The starting design is a 92-residue minibinder against an ImmA/IrrE family metallo-endopeptidase from Arthrobacter, possibly one domain of that protein. All structures and binding outcomes here are predictions, with no measured affinities behind them.

Target sequence: MKLDKIAADLGVSVREGPVPTGWWGAYDWRDHSITLVPGLAPIQYKHVFAHELGHAFYRHVGTSHRMEEQASIWAAHQLIDTPAFLEAAFGADTHIGIAAILEVMPADVETYLGSMDDRIFEQLMEVMSTIKSC

Starting design: YRPPDEEDEEIEEEKERVLDLIIKLFKMIREVLRRIVEVIEEIKAAENNNNPQRREELEEEIEELLEILEELARMLVRANRRLRRVLREQRQ

A model of the two together, with the target as the first chain:
């Protein structure tokens, strides 16, 4: 899985185990480790794992709203391929429908949309070129 | 990671409105792009038929479509920024 390769490249250890009540995962900067709560559905697992990898990628120390946002944005862009997103967005009526097509959580689509960069036009032209060549 | 608390109705309603707007803008952008592709094919046909007046009309339409596309892209950027603001409020 792509996320496992990223974890190996970052040298972060990954385990399943207990986390604080109400949490689904945690990154511990002190030993560069990720703990994921057991029993997550595959899409939830992917979502949480990518988020904690964002903390590992940035080597975040402690917690803050800004660091959580940064990790979530990083994760959404690892999970969502821009050409695939544009194809789904052209065909779906809701962001929940887009998430279903992309096999990600709706929150990932929300974050992706809220952090989409200034290259929207360039990406749209790529998708149009792909459709035309079919 | 802690999943977000979704008890604030006002924030959820605003998020839904912005997401609906963004999806609508993507659909409008798709239609403009589709027309641009069609016009390009019509320009080729006008060239093959030696119809320079038709080619000029189609080239003017392309310019208008690109202006519309640019305006839609600006609206999309503003909507994305509004969504980011709503998501930050949700995390508070």

The binder meets the target with an N-terminal loop and two helices. In the loop, Tyr1 pairs its backbone with target Trp24 and Gly25, nestles among Trp24, His47, Val48 and His51, and hydrogen-bonds to His47 and Glu52. On helix 1, Phe26 lies against target Phe85, Leu86, Ala89, Leu113 and Met116, while binder Lys15 and Lys27 form salt bridges with target Glu110 and Asp93. Helix 2 runs past target Leu113 and Gly114, and its Arg88 pairs with target Glu69. Each round edits the incumbent, the best design so far.

## Round 1: R2K

R2K, in the loop, leaves predicted affinity about the same. Lysine rests on target Trp23 as arginine did, so either long, positive side chain seems to suit the ring. The starting design remains the incumbent.

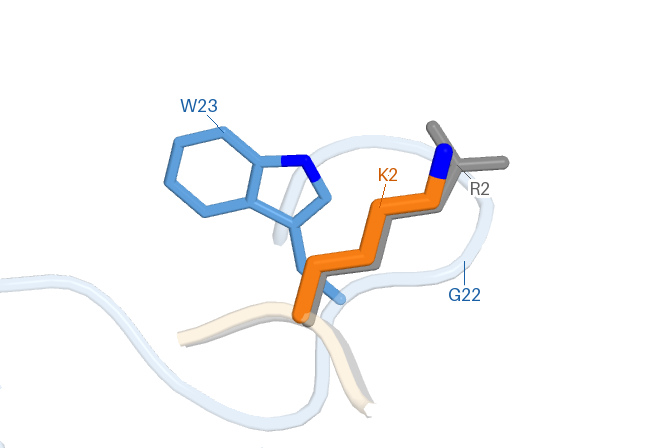
R2K beside target Gly22 and Trp23, with the old side chain gray, the new one orange and target residues blue. The close-ups each come from a single predicted structure, whose polar contacts are dashed; the discussion ignores those that don't recur across predictions.

## Round 2: K15Y

K15Y, on helix 1, brings a large predicted loss and is dropped. Lysine lay against target Glu110 and formed a salt bridge with it, whereas the tyrosine cannot be placed reliably. Losing the charge pair is a plausible cause.

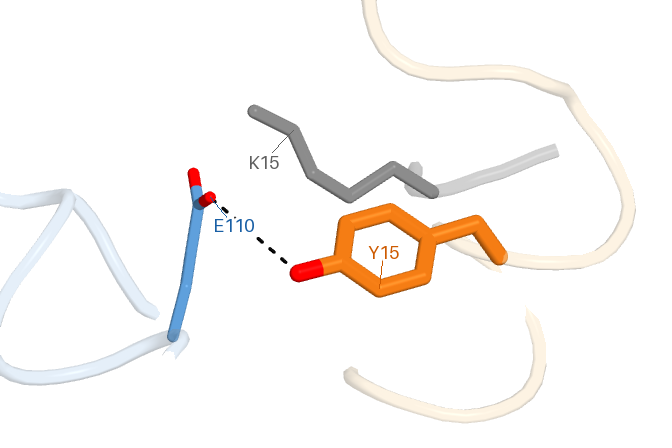
K15Y with target Glu110.

## Round 3: R84H

With R84H on helix 2, the design ranks about the same, and the incumbent stands. Histidine preserves arginine's hydrogen bond to the backbone of target Gly114, which may explain the tolerance. Elsewhere, binder Arg91 gains a hydrogen bond to target Thr111, while binder Arg30 loses one to the backbone of target Phe90.

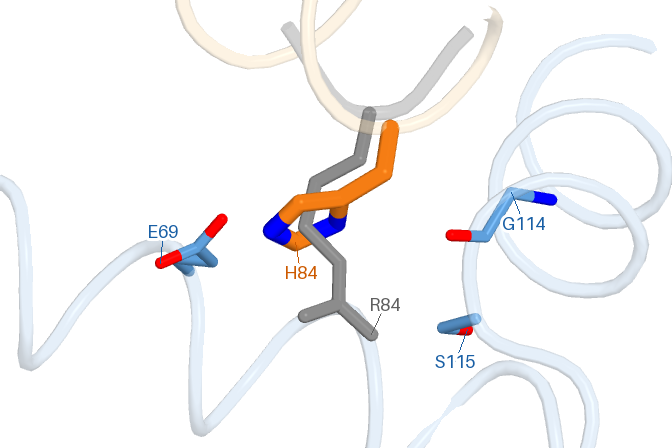
R84H near target Glu69, Gly114 and Ser115.

## Round 4: F26L

F26L, on helix 1, raises predicted affinity and is carried forward. Phenylalanine spanned a broad hydrophobic patch, of which leucine keeps only target Phe85. Nearby, binder Ile23 and Lys27 gain contact with target His95 and Phe90, respectively, although binder Arg30 loses its hydrogen bond to target Phe90. The smaller side chain may let the helix settle better, since its own contacts do not explain the gain.

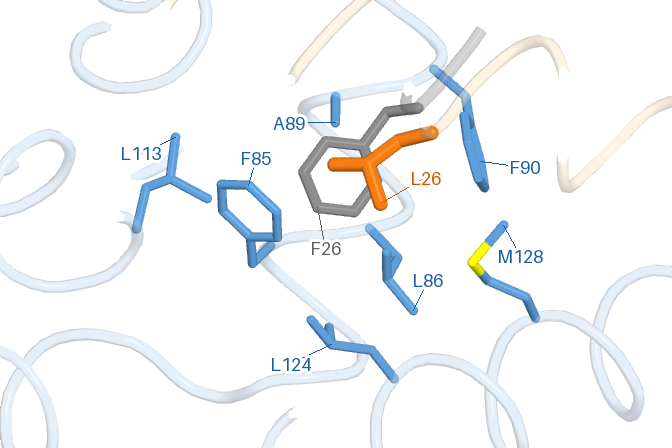
F26L among target Phe85, Leu86, Ala89, Phe90 and Leu113.

## Round 5: I29E, L87A, R88H

Combining I29E on helix 1 with L87A and R88H on helix 2 makes the design far less likely to bind, by the model. In the incumbent, Ile29 lies against target Met125 and Met128, but glutamate only grazes target Gln123. Binder positions 87 and 88 lose their hold on target Glu110 and Glu69, and the binder shifts. A charge facing a greasy surface and a broken salt bridge could both hurt, though their effects cannot be separated. None of the edits is kept.

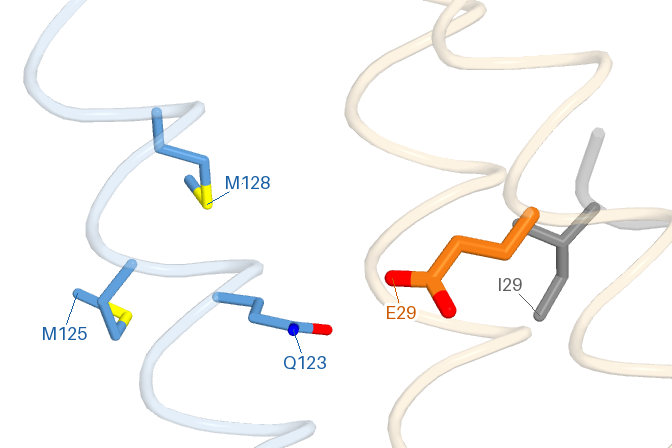
I29E with target Gln123, Met125 and Met128.

## Round 6: L33V

Predicted affinity holds roughly level with L33V, on helix 1, and the edit is not adopted. Leucine reached target Met128 and Lys132, whereas the shorter valine just brushes Met128. Those contacts appear to contribute little.

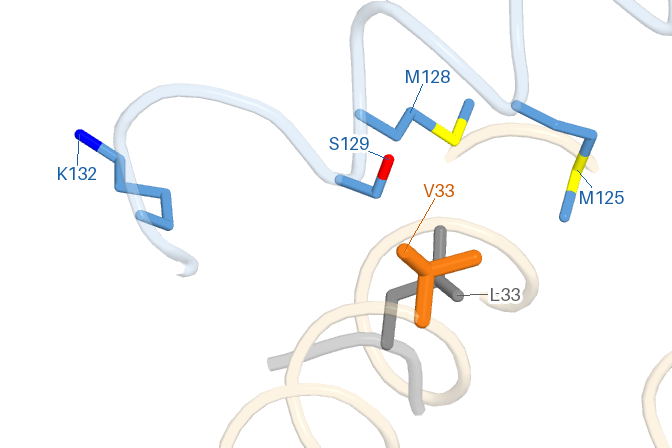
L33V near target Met125, Met128, Ser129 and Lys132.

## Round 7: R34I

R34I, one residue further along, ranks about even with the incumbent, which stays. Arginine leaned on target Lys132, and isoleucine finds no lasting partner. A contact between two positive side chains may have been worth little.

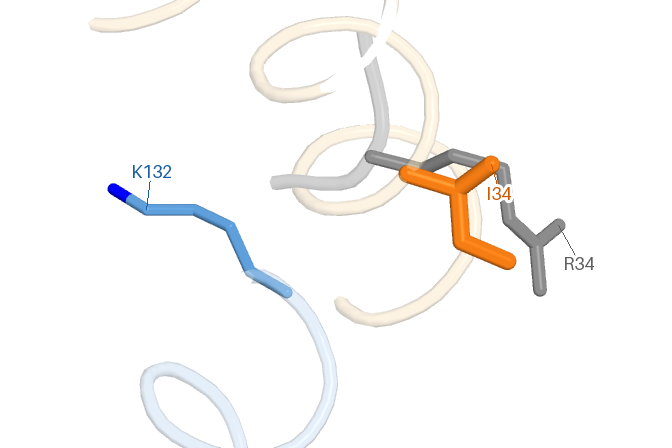
R34I beside target Lys132.

## Round 8: L19Y

L19Y, on helix 1, lowers predicted affinity and is discarded. Tyrosine retains leucine's contacts with target His95 and Glu110 and adds Leu113. However, binder Lys15 and Leu87 no longer sit snugly against target Glu110, and binder Ile22 loses target Leu113. The larger ring seems to gain its place at its neighbours' expense.

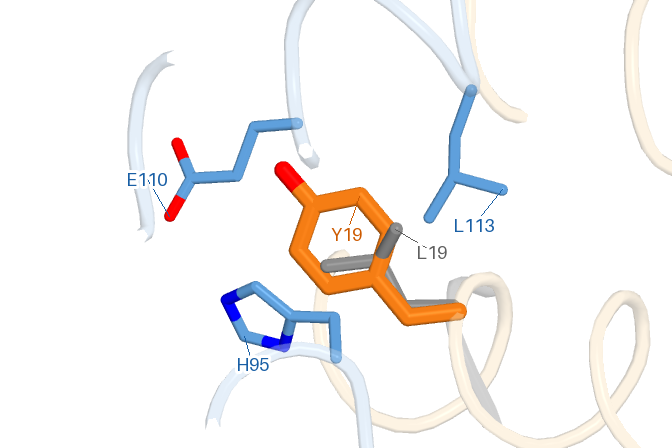
L19Y among target His95, Glu110 and Leu113.

## Round 9: R2P, I29P, L83A

Together, R2P, I29P and L83A rank far worse, and none is retained. In the loop, proline trades target Trp23 for Trp24, while binder Tyr1 loses its packing with target Trp24 and its hydrogen bond to Glu52. Binder Pro29 gives up target Met125 and Met128, and on helix 2, Ala83 loses target Leu113 and scarcely reaches Gly114. Proline lacks the backbone NH that a helix uses for hydrogen bonding, so it may also distort helix 1, but no single edit can be blamed.

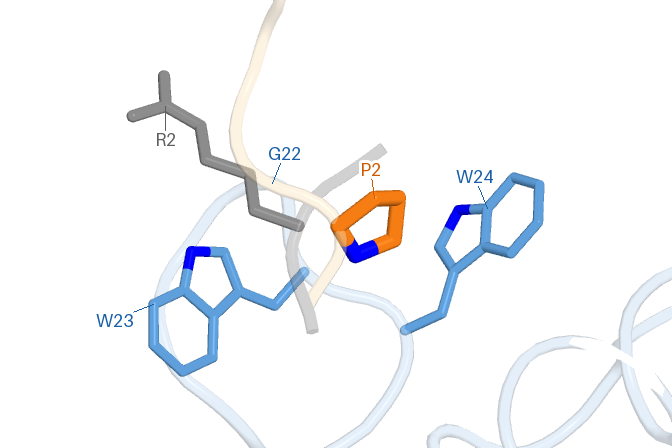
R2P with target Gly22, Trp23 and Trp24.

## Round 10: I29M

I29M gives neither a clear predicted gain nor a loss, so isoleucine stays. Methionine maintains contact with target Met125 and Met128 and extends to Phe121. Alongside the glutamate and proline variants, this fits a preference for a hydrophobic, helix-compatible residue, although both came with other edits.

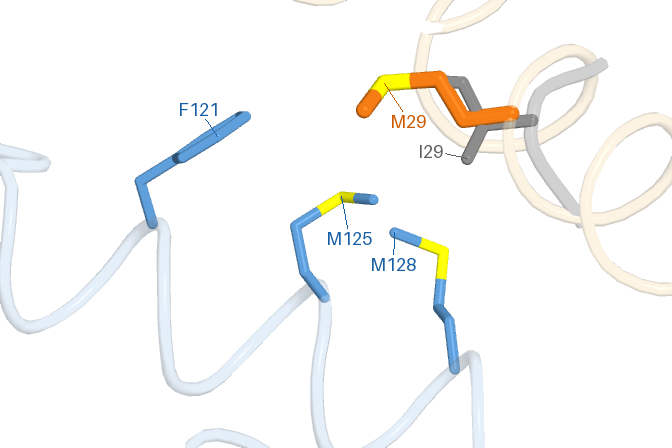
I29M beside target Phe121, Met125 and Met128.

## Round 11: K15R, L26M, L69M

With K15R, L26M and L69M, predicted affinity falls sharply, and the set is rejected. Binder Arg15 keeps the salt bridge to target Glu110 but not lysine's close packing, and binder Met26 still touches target Phe85. On helix 2, Met69 moves from target Met125 to Met128. These modest changes do not account for so large a loss.

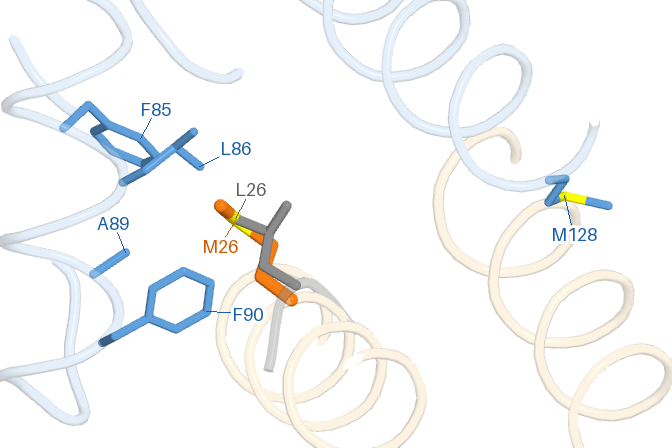
L26M among target Phe85, Leu86, Ala89, Phe90 and Met128.

## Round 12: R34F

R34F leaves the design about as likely to bind, by the model, and is not taken up. Like isoleucine, phenylalanine lets go of target Lys132 without finding a stable alternative. This again suggests that binder position 34 is peripheral.

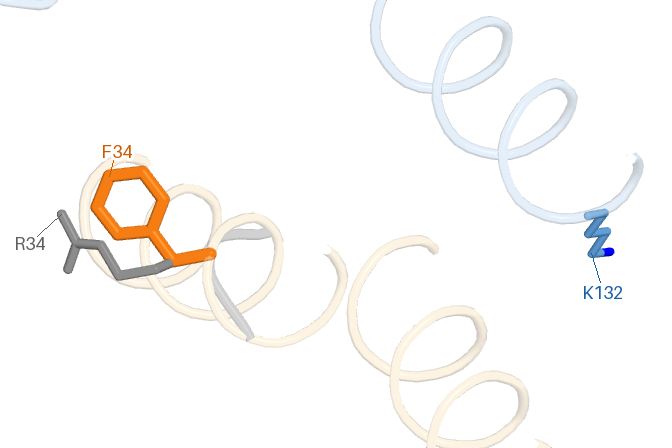
R34F beside target Lys132.

## Round 13: K27I, R30A, R34H

The helix 1 edits K27I, R30A and R34H produce a predicted loss and are set aside. Binder Ile27 touches target Ala89 and Phe90 but cannot make lysine's salt bridge to Asp93 or its hydrogen bond to the Ala92 backbone. Binder Ala30 still meets target Phe90, while binder His34 loses target Lys132. Since position 34 tolerates other edits, the lost polar contacts at 27 are a reasonable suspect, though untested alone.

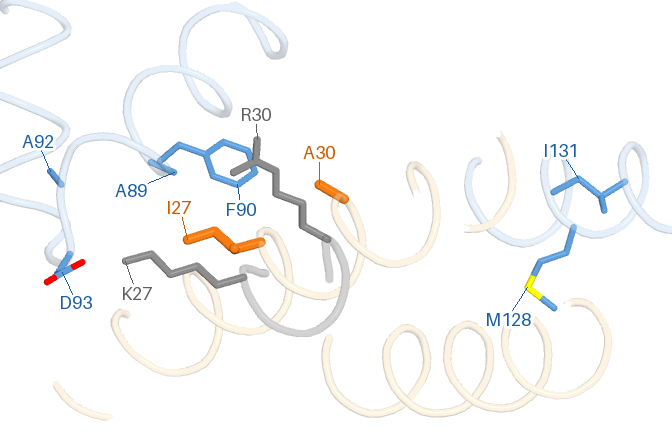
K27I and R30A near target Ala89, Phe90, Ala92 and Asp93.

## Round 14: I23L

I23L, on helix 1, hardly moves predicted affinity, and the incumbent is unchanged. Leucine stays against target Thr94 and Ile98 but loses His95. The site appears to accept either branching pattern in a hydrophobic side chain of this size.

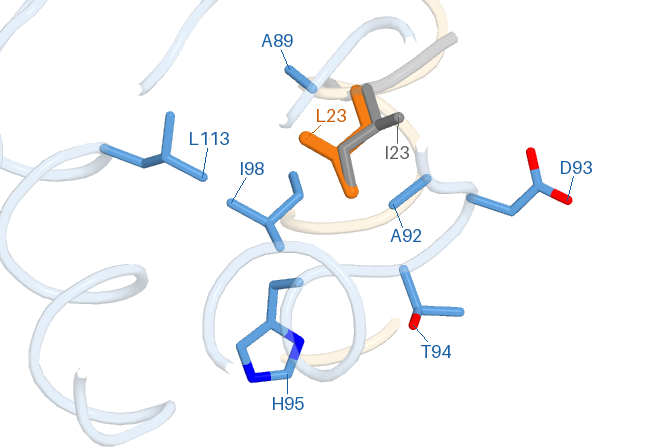
I23L with target Thr94, His95, Ile98 and their neighbours.

## Round 15: N80S

N80S, on helix 2, yields a predicted gain and joins F26L in the incumbent. Like asparagine, serine hydrogen-bonds to the backbone of target Leu113 and touches Met116. The new contacts lie elsewhere: binder Leu76 reaches target Met116, and binder Arg84 forms a salt bridge with target Glu69. A shorter hydrogen-bonding side chain may allow the helix to sit closer.

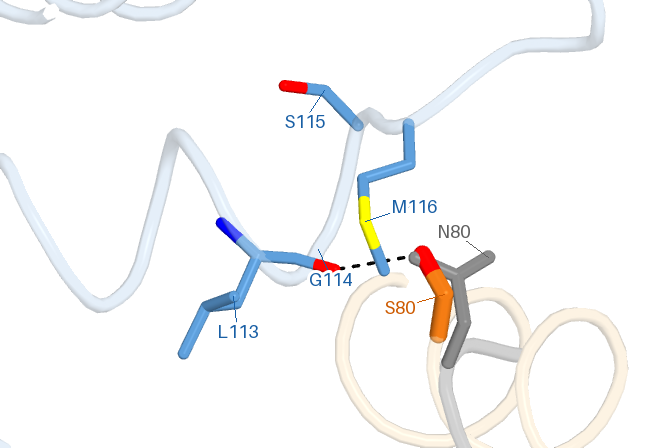
N80S beside target Leu113, Gly114, Ser115 and Met116.

## Round 16: R2K, L76F, V77M

With R2K, L76F and V77M, the design ranks better, and all three enter the incumbent. Binder Lys2 stays on target Trp23. On helix 2, Phe76 keeps target Met116 and Phe121 and adds Leu124. Binder Met77 reaches target Met116, Asp117 and Phe121, where valine had no consistent contact, and binder Leu26 picks up target Leu86 and Phe90. R2K alone was neutral earlier, so fuller hydrophobic coverage by the helix 2 pair is the likelier cause, though neither edit is isolated.

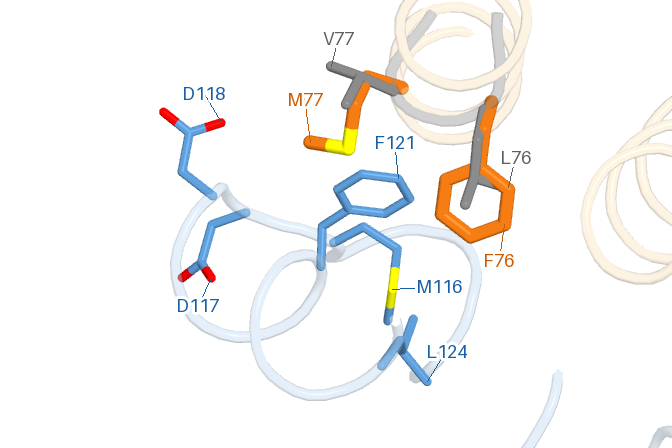
L76F and V77M with target Met116, Asp117, Phe121 and Leu124.

## Round 17: L83K

L83K, on helix 2, sends predicted affinity steeply down and is not kept. Leucine rested on target Leu113 and Gly114, whereas lysine hydrogen-bonds to the Leu113 backbone and forms a salt bridge with Asp117. The binder shifts: its Asp20 gains target Thr94 and His95, but its Ile22 loses target Leu113 and its Leu26 loses target Phe85 and Leu86. The new polar contacts apparently cannot repay the lost hydrophobic fit.

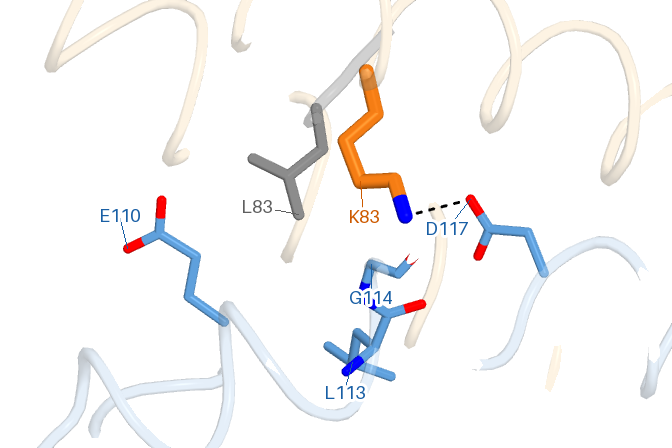
L83K near target Glu110, Leu113, Gly114 and Asp117.

## What the target wants

The best design comes from round 16 and carries R2K, F26L, L76F, V77M and N80S. It ranks far better than the start, and its interface is predicted with confidence.

Final design: YKPPDEEDEEIEEEKERVLDLIIKLLKMIREVLRRIVEVIEEIKAAENNNNPQRREELEEEIEELLEILEELARMFMRASRRLRRVLREQRQ

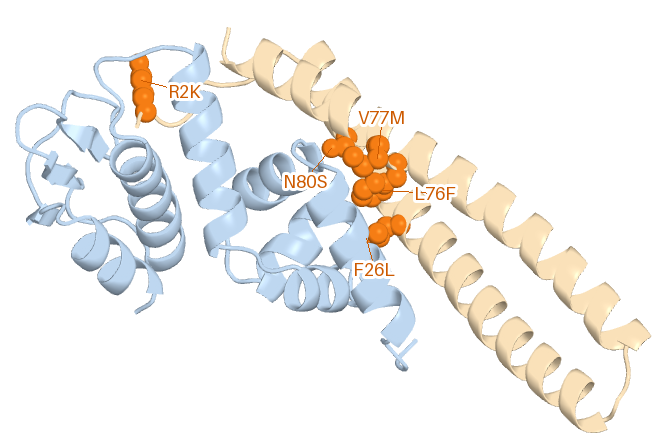
The whole final complex, with the target pale blue, the binder pale orange and side chains that differ from the start as orange spheres.

The predictions favor a hydrophobic binder face with carefully sized side chains. On helix 1, leucine does better than the aromatics tried at 19 and 26, position 23 takes isoleucine or leucine, and 29 takes isoleucine or methionine. On helix 2, they favor Phe76 and Met77 together over target Met116 and Phe121, a small hydrogen-bonding serine at 80, and leucine at 83 against target Leu113.

Around that face, the favored design keeps binder Lys15, Lys27 and Arg88 paired with target Glu110, Asp93 and Glu69, respectively. Binder Tyr1 makes extensive contacts but is never edited, while positions 33 and 34 show some latitude. The predictions argue against tyrosine at 15 or 19 and lysine at 83. Less certainly, because the edits came in groups, they also disfavor glutamate or proline at 29 and removing the positive charge at 27 or 88.